# Side-chain swaps in a nanobody modelled against a Bacteroidota thioesterase

Target, a thioesterase from unclassified Bacteroidota (possibly a single domain): MFNPSSLVRRAARGDDRGDNDDASLNDDASLTKVCAESTPWPENASWYEDSWCELSRLKQVILDNMPITEHLQFSLFRDAAERLVATAPLEPNANHRQTAFGGSLSMLATIAGWAMTRLVLRERDYADASVVIQKSSIDYCGPVCGDLVMQCAWPSEEKRASFFDTLDRWGKARLPLRCTTAVADGQETVVFDGSYVALLR

Starting nanobody, numbered sequentially along the chain: QVQLQESGGGLVQAGGSLRLSCAASGNLYGRNAMGWYRQAPGKEREFVAGIGDRSTEYADSVKGRFTISRDNAKNTVYLQMNSLKPEDTAVYYCAALNLDGEPDYWGQGTQVTVSS

Computed backbone of the complex, before any changes:
Amino acid sequence: MFNPSSLVRRAARGDDRGDNDDASLNDDASLTKVCAESTPWPENASWYEDSWCELSRLKQVILDNMPITEHLQFSLFRDAAERLVATAPLEPNANHRQTAFGGSLSMLATIAGWAMTRLVLRERDYADASVVIQKSSIDYCGPVCGDLVMQCAWPSEEKRASFFDTLDRWGKARLPLRCTTAVADGQETVVFDGSYVALLR
Amino acid sequence: QVQLQESGGGLVQAGGSLRLSCAASGNLYGRNAMGWYRQAPGKEREFVAGIGDRSTEYADSVKGRFTISRDNAKNTVYLQMNSLKPEDTAVYYCAALNLDGEPDYWGQGTQVTVSS
Repeated sequence: MFNPSSLVRRAARGDDRGDNDDASLNDDASLTKVCAESTPWPENASWYEDSWCELSRLKQVILDNMPITEHLQFSLFRDAAERLVATAPLEPNANHRQTAFGGSLSMLATIAGWAMTRLVLRERDYADASVVIQKSSIDYCGPVCGDLVMQCAWPSEEKRASFFDTLDRWGKARLPLRCTTAVADGQETVVFDGSYVALLR
Repeated sequence: QVQLQESGGGLVQAGGSLRLSCAASGNLYGRNAMGWYRQAPGKEREFVAGIGDRSTEYADSVKGRFTISRDNAKNTVYLQMNSLKPEDTAVYYCAALNLDGEPDYWGQGTQVTVSS
């Protein structure tokens, strides 16, 4: 049985980033579930297995195309609310005050928005579109005193419909996304807004 | 930062032709497409034709009669209007479309009047 809470807790605390050992399912240990698939996402795999394989492949795409991101030691999850959650341990991402470095927070948020845009594109026939960030802003409203946890909500149907209409019509479209720190204590300490542009070939 | 200037409007008999031009100046970087819109008296401004890097689009009412084209060296977009009808009478506006697919820069408009 898969427990999303244990994955988030494990990733948030800087566990080995279970990103590279795709082995068979284990029915009692959600963190040992692996994607053994070397081929593209299967269309009809269970949504649970698709979620693991999808995020594992997406993480590898990020590492391959943006190698500096390896230094974050980041991980990707979906939580129970279907948000994309990007995490990183504090230790390699600490500043001189032993809180999260602003540069690491910005990069992790950028990755989260990029990953969300890829997931949105995957739901249509645009999985091979290129994605770049055009514009972003980030507000550091308070320190992040533990592991870095960045959330990005699934964009609304209205926002996705407008995005795809423009993309279908003109071959380029903007998807505005917001990423925030996980609100464990009722307060968001980082708010990131990014404008992602998808470009068809 | 984008300025658009239309020209080529005028009076023409039904069945005739006109060619509109839109000269663009300024930085078009980050613009998705250029388009033509029109507004008849008492009506809302409506899409006529658009041209992006990969495609052209036409309103159903003008397909087969109007052709949009561009000369990137001159930063100019053209609308060739053939087989004109009285219902094509309107002020025609050039627009630059942003990455949301919405017009956010407009020219001043050029009058096209089609007499029967």

All structures and binding effects described here come from calculation rather than experiment.

## Step 1: N32→F/E57→Y/D100→E

Binder N32 rests against target W170 and K172 and hydrogen-bonds to the K172 backbone. Binder E57 lies against target R169 and W170, while D100 forms a salt bridge with target R174 and a backbone hydrogen bond to T166. With all three swapped, predicted affinity falls sharply, and no reliable binding mode emerges. Aromatic rings may fit these polar sites poorly, and the longer glutamate may misplace its charge.

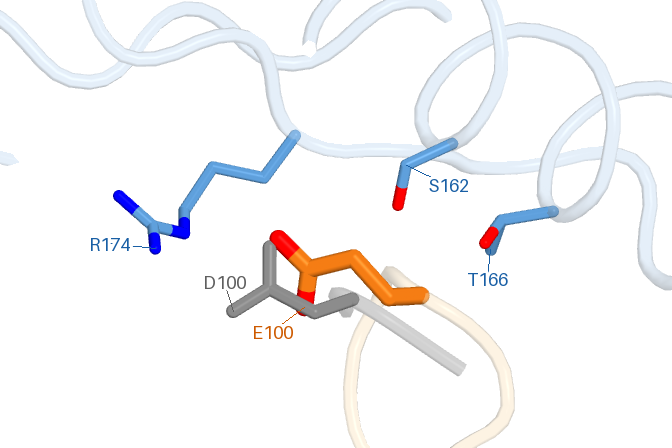
D100→E overlaid on the earlier pose near target S162, T166 and R174, with the old side chain gray, the new one orange and target residues blue. Dashes in these pictures mark polar contacts in a single prediction; some don't hold up in repeat predictions, and the text doesn't count them.

## Step 2: G50→A/D53→Y/R54→Y

In CDR2, G50 grazes target W170, D53 pairs with target K172, and R54 lies against target L200 and R201, hydrogen-bonding to the R201 backbone. The calculation strongly disfavors the variant and cannot place it confidently. Adjacent tyrosines may crowd the loop, though no single swap can be blamed.

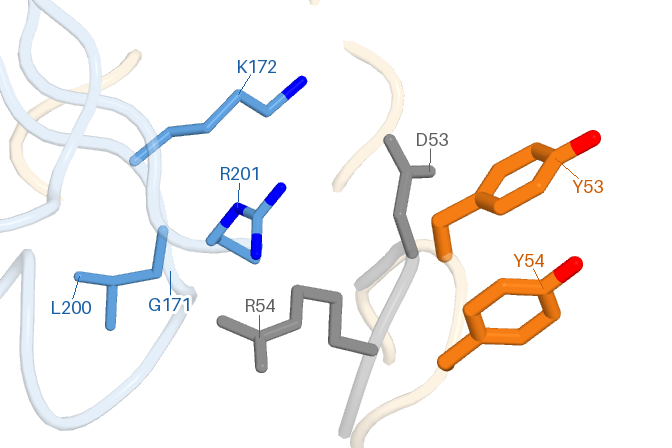
D53→Y and R54→Y overlaid on the earlier pose, with target G171, K172, L200 and R201.

## Step 3: G50→R/D100→E

Binder G50 only brushes target W170, whereas D100 engages target T166 and R174. This pair is predicted to bind much more weakly, with an uncertain pose. Arginine adds bulk and positive charge near an already basic target patch, although the lengthened acid could also be responsible.

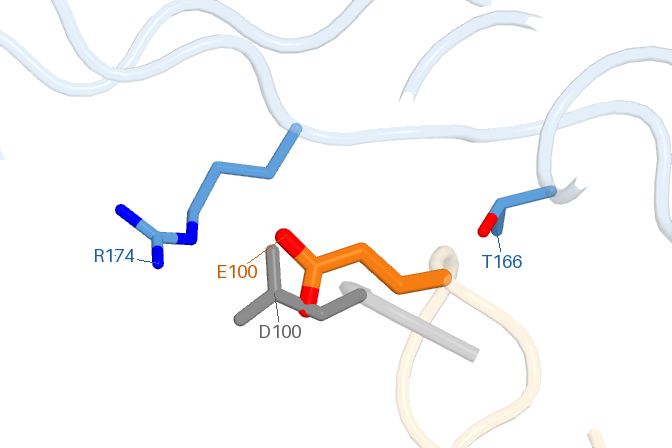
D100→E overlaid on the earlier pose, with target T166 and R174.

## Step 4: L97→T/L99→S/D100→T

In CDR3, L97 leans on target W170, and L99 touches target V197 and shares a backbone-to-backbone hydrogen bond with R174. D100 supplies the salt bridge to that same arginine. The swaps are predicted to destabilize the complex severely, leaving no dependable pose. Small hydroxyl side chains probably give up too much nonpolar surface and charge pairing at once.

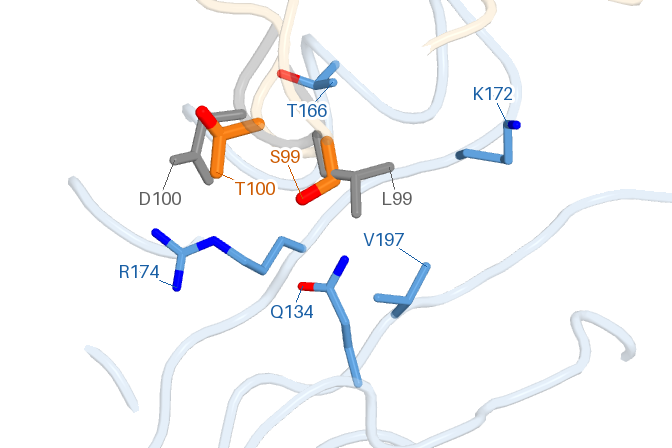
L99→S and D100→T overlaid on the earlier pose, with target Q134, T166, K172, R174 and V197.

## Step 5: N32→Y/A33→M/L99→N

Binder N32 and A33 both touch target W170, N32 also engages K172, and L99 sits by target R174 and V197. Predicted affinity falls steeply, and the binder's placement is unresolved. CDR1 may lack room for the larger residues, and asparagine is a poor chemical partner for valine.

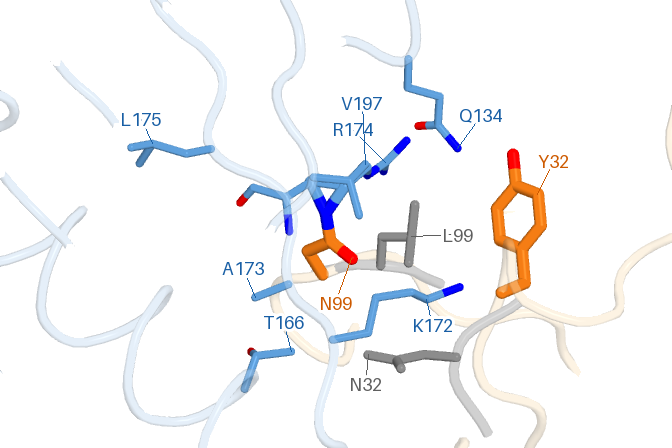
L99→N and N32→Y, with target Q134, T166, K172, A173, R174, L175 and V197.

## Step 6: R31→Y

Binder R31 makes only glancing contact with target K172. Tyrosine here is predicted to impair binding, less drastically than the preceding swaps, and the pose is again uncertain. So marginal a contact does not explain the loss.

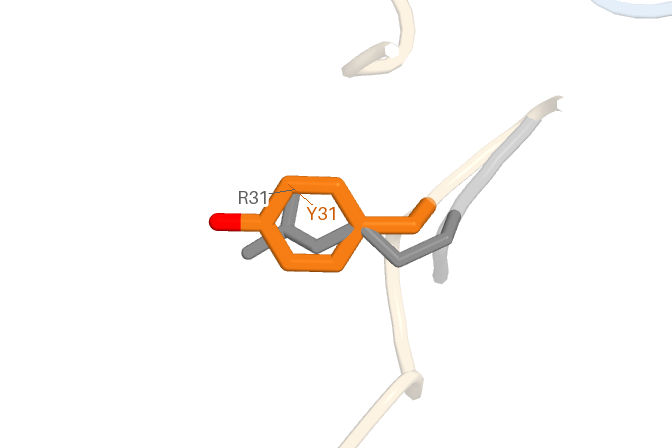
R31→Y, with no target residue close enough to be drawn.

## Step 7: I51→F/R54→P/G101→L

Binder I51 skims target W170, G101 skims T166 and W170, and R54 reaches target L200 and R201. The combination is heavily disfavored by the calculation and yields no trustworthy pose. Proline removes the arginine's reach and constrains the backbone, while the other swaps add bulk near the tryptophan; any of these could contribute.

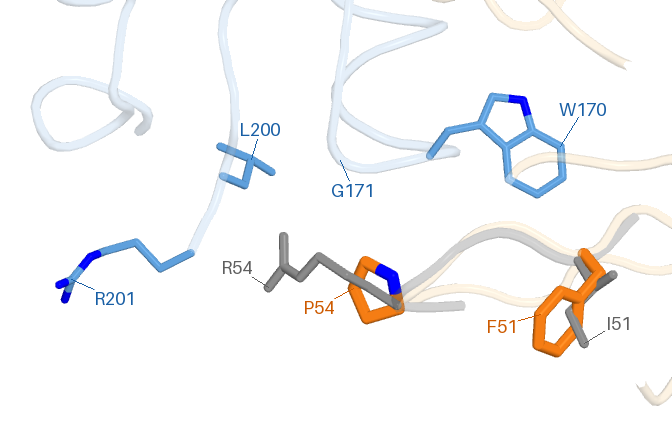
R54→P and I51→F overlaid on the earlier pose, with target W170, G171, L200 and R201.

## Step 8: G50→D/D53→V/G101→Y

Binder G50 and G101 lie at the margin of target W170, and D53 forms its salt bridge with target K172. Much weaker binding is predicted, without a settled pose. Alanine, arginine and aspartate at position 50 have each accompanied large losses, which suggests limited room there, though none is tested alone.

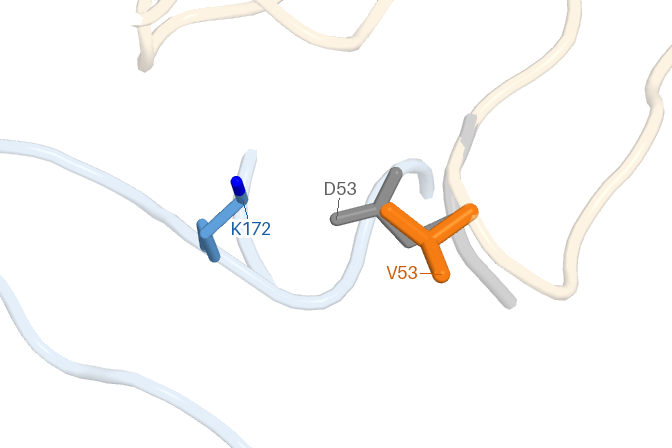
D53→V overlaid on the earlier pose, with target K172.

## Step 9: D53→I

This swap removes the binder aspartate that pairs with target K172. Predicted affinity rises, and the variant replaces the starting sequence as the best design so far.

I53 nestles against target G171 and L199 and makes a backbone-to-backbone hydrogen bond with W170. Binder N32 loses its contacts, but G30 now bonds to target K172 through its backbone, L99 touches that lysine, and E57 forms a salt bridge with target R169. Nonpolar contact beside L199 seems worth more than the original charge pair. The earlier losses with valine and tyrosine here may therefore stem from their companion swaps or from side-chain shape.

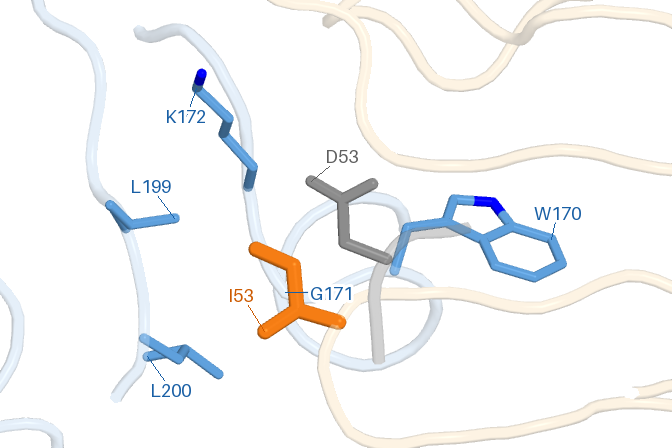
D53→I, with target W170, G171, K172, L199 and L200.

## Step 10: S55→T/L97→M/L99→F

Binder S55 hydrogen-bonds to the backbone of target R169, L97 rests on W170, and L99 lies along K172, R174 and V197. Relative to the I53 design, the swaps are predicted to impair binding greatly, and no credible pose results. Each preserves the general chemistry of its position, so the contacts offer no clear explanation.

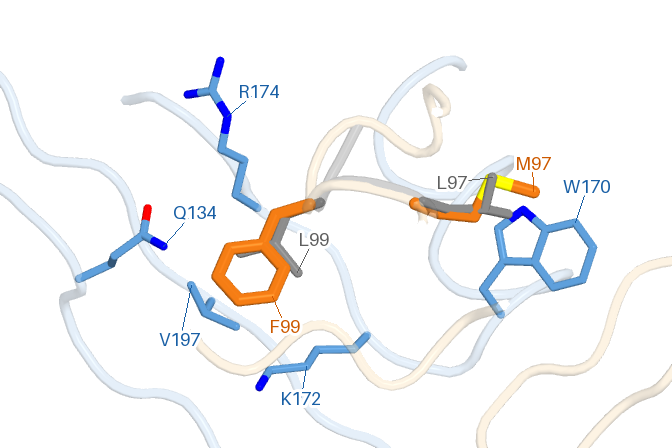
L99→F and L97→M overlaid on the earlier pose, with target Q134, W170, K172, R174 and V197.

## Step 11: A33→L/R54→W/G101→L

Binder A33 touches target W170, R54 touches L200, and G101 brushes T166 and W170. The complex is predicted to be far less stable, and its geometry is unreliable. Every swap enlarges a side chain, so crowding is plausible, particularly around the target tryptophan.

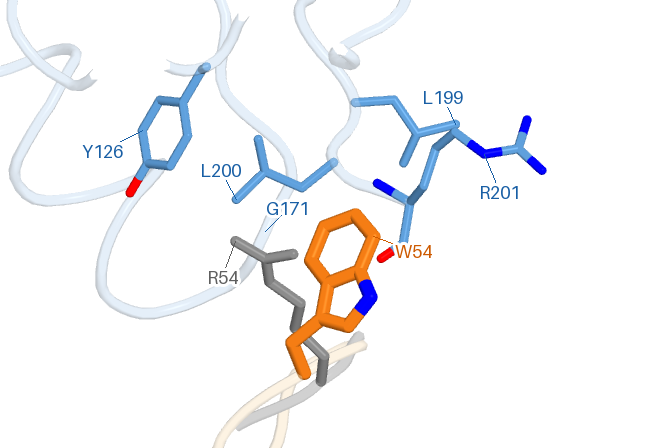
R54→W overlaid on the earlier pose, with target Y126, G171, L199, L200 and R201.

## Step 12: R31→W/L99→F

Binder R31 now has no persistent target contact, while L99 lies along target K172, R174 and V197. The pair is predicted to bind more tightly and is carried forward.

F99 retains the leucine's contacts, including the backbone bond to R174, and adds target A173; W31 finds no steady partner. Binder N32 regains contact with target K172, the L97 backbone bonds to that lysine, and I53 reaches target L200, although D100 loses its bond to T166. The ring plausibly covers the target strands better than leucine does. However, F99 is also in the disfavored step 10 variant, and an indirect contribution from W31 cannot be excluded.

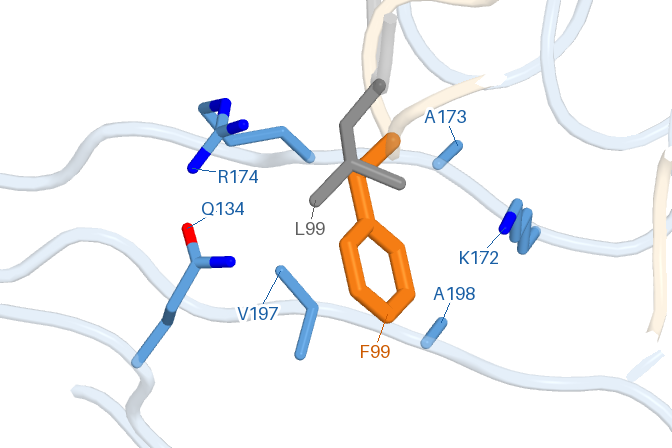
L99→F, with target Q134, K172, A173, R174, V197 and A198.

## Step 13: F99→Y

Binder F99 covers target K172, A173, R174 and V197. Adding a hydroxyl leaves predicted affinity essentially unchanged, so phenylalanine stays. Y99 preserves those contacts and the backbone bond while extending to target Q134 and L199. The shared ring appears to do the useful work, with the extra reach bringing no net benefit.

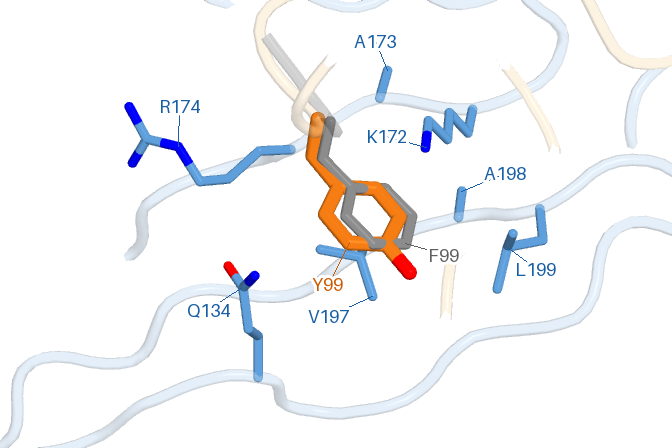
F99→Y, with target Q134, K172, A173, R174, V197, A198 and L199.

## Step 14: G30→S/F99→L/G101→Q

The binder G30 backbone bonds to target K172, F99 lies across the strand bearing R174, and G101 grazes T166 and W170. Predicted affinity falls by a wide margin.

S30 only skims target K172, L99 lacks the backbone bond to R174, and Q101 presses against W170. Binder I53 trades its backbone bond with W170 for simple contact, F47 leaves that tryptophan, and N32 switches its hydrogen bond from K172 to the G171 backbone. Binder Y29 gains contact with target L199. The glutamine may displace the binder enough to break the backbone pairing, though losing the aromatic ring could also matter.

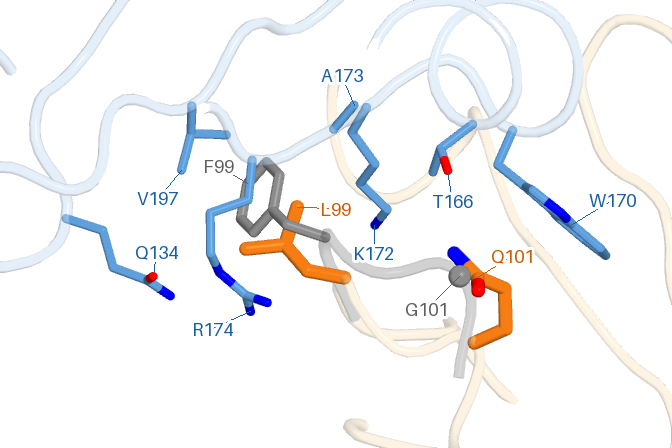
F99→L and G101→Q, with target Q134, T166, W170, K172, A173, R174 and V197.

## Step 15: A33→T/S55→T/L97→M

Binder A33 is in only slight contact with target W170 and K172. S55 bonds to the target R169 backbone, and L97 rests on W170 while its backbone bonds to K172. The calculation favors this variant, which becomes the best design so far.

T33 both touches and hydrogen-bonds to target K172, while T55 and M97 preserve their predecessors' contacts. Binder N32 lets go of K172, and F47 of W170. Threonine may suit position 33 because it offers a hydroxyl with less bulk than the methionine or leucine tried earlier, but its effect is not isolated. All three swaps from step 10 are now present, showing how much their computed effect depends on the surrounding sequence.

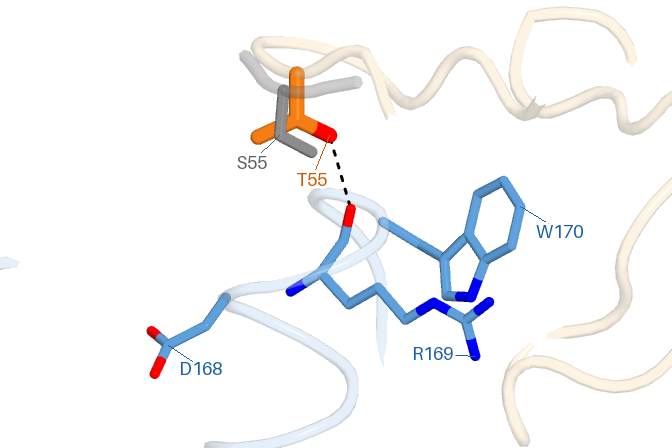
S55→T, with target D168, R169 and W170.

## Step 16: L28→I/G30→S/D104→E

Binder L28 and D104 have no lasting target contacts, and G30 bonds to target K172 through its backbone. Together the swaps are predicted to improve binding, and they are retained.

I28 and E104 likewise lack steady partners, and S30 merely brushes target K172. The binder Y29 backbone takes over the bond to that lysine, and N32 hydrogen-bonds to it again. A subtle repositioning of CDR1 may account for the gain. The result also suggests that S30 alone does not explain the loss in step 14.

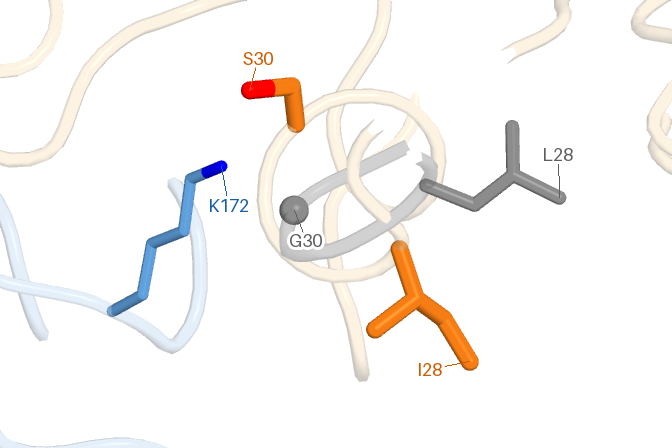
G30→S and L28→I, with target K172.

## Step 17: G52→S

Binder G52 makes only faint contact with target W170. Serine is predicted to destabilize the complex substantially, and no convincing pose is found. Because this swap stands alone, it directly implicates position 52. Glycine may permit a close approach to the tryptophan, or a loop shape needed for the neighboring I53 backbone bond.

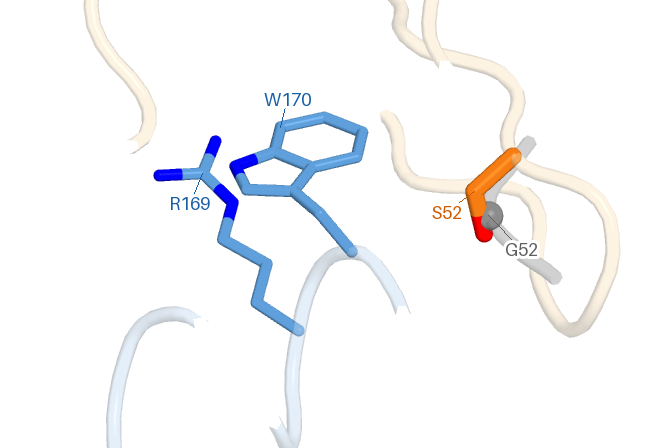
G52→S, with target R169 and W170.

## Step 18: R54→N/F99→Y/G101→Y

Binder R54 touches target L200 and bonds to the R201 backbone. F99 spans target K172 to R174, V197 and L199, and G101 skims T166 and W170. The variant is predicted to bind far more weakly, with its placement in doubt. Since F99→Y alone is neutral in step 13, the shortened residue 54 or the bulk at 101 is the likelier cause.

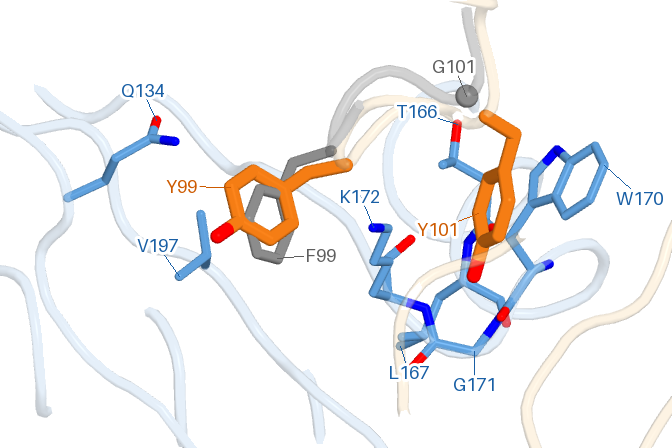
F99→Y and G101→Y overlaid on the earlier pose, with target Q134, T166, L167, W170, G171, K172 and V197.

## The resulting design

The best design overall comes from step 16 and carries L28→I/G30→S/R31→W/A33→T/D53→I/S55→T/L97→M/L99→F/D104→E. Its interface is modelled with confidence, and it is predicted to bind much more tightly than the starting nanobody.

Final sequence: QVQLQESGGGLVQAGGSLRLSCAASGNIYSWNTMGWYRQAPGKEREFVAGIGIRTTEYADSVKGRFTISRDNAKNTVYLQMNSLKPEDTAVYYCAAMNFDGEPEYWGQGTQVTVSS

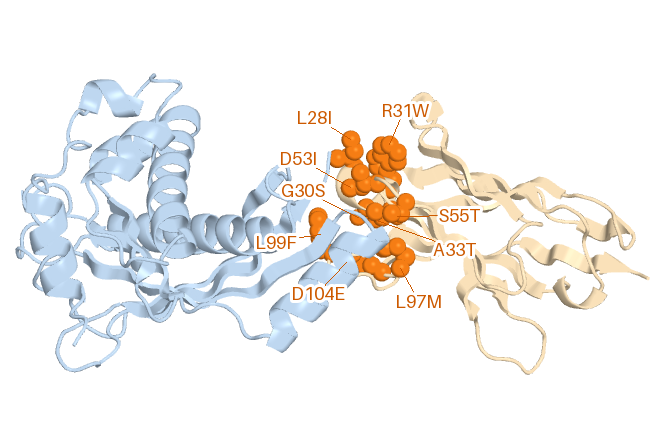
The whole final complex, with the target pale blue, the binder pale orange and side chains that differ from the start shown as orange spheres.

## What the predictions favor against this target

The modelled interface centers on target W170, at the end of a helix, and K172, on the following strand. Binder T33 and M97 rest against the tryptophan, while N32, T33 and the backbones of Y29 and M97 hydrogen-bond to the lysine. The predictions favor compact polar residues at binder 32 and 33, and leucine or methionine at 97.

Beside this center, they favor isoleucine over aspartate at binder 53, facing target G171, L199 and L200. At 99, phenylalanine and tyrosine serve about equally over the strands bearing target A173 and V197. Both positions also pair backbone to backbone with the target, at W170 and R174 respectively. Around them, the favored designs keep acidic E57 and D100 opposite target R169 and R174, a hydroxyl at 55 by the R169 backbone, and the long R54 reaching L200 and R201.

The clearest change to avoid is a side chain at binder G52, where even serine is strongly disfavored. Every variant that replaces G50, G101, R54 or D100, or puts a small polar residue at 99, also fares poorly in the calculation, although those swaps always come with others. The predictions thus favor added nonpolar surface at 53 and 99 while the binder's glycines near target W170 are left in place.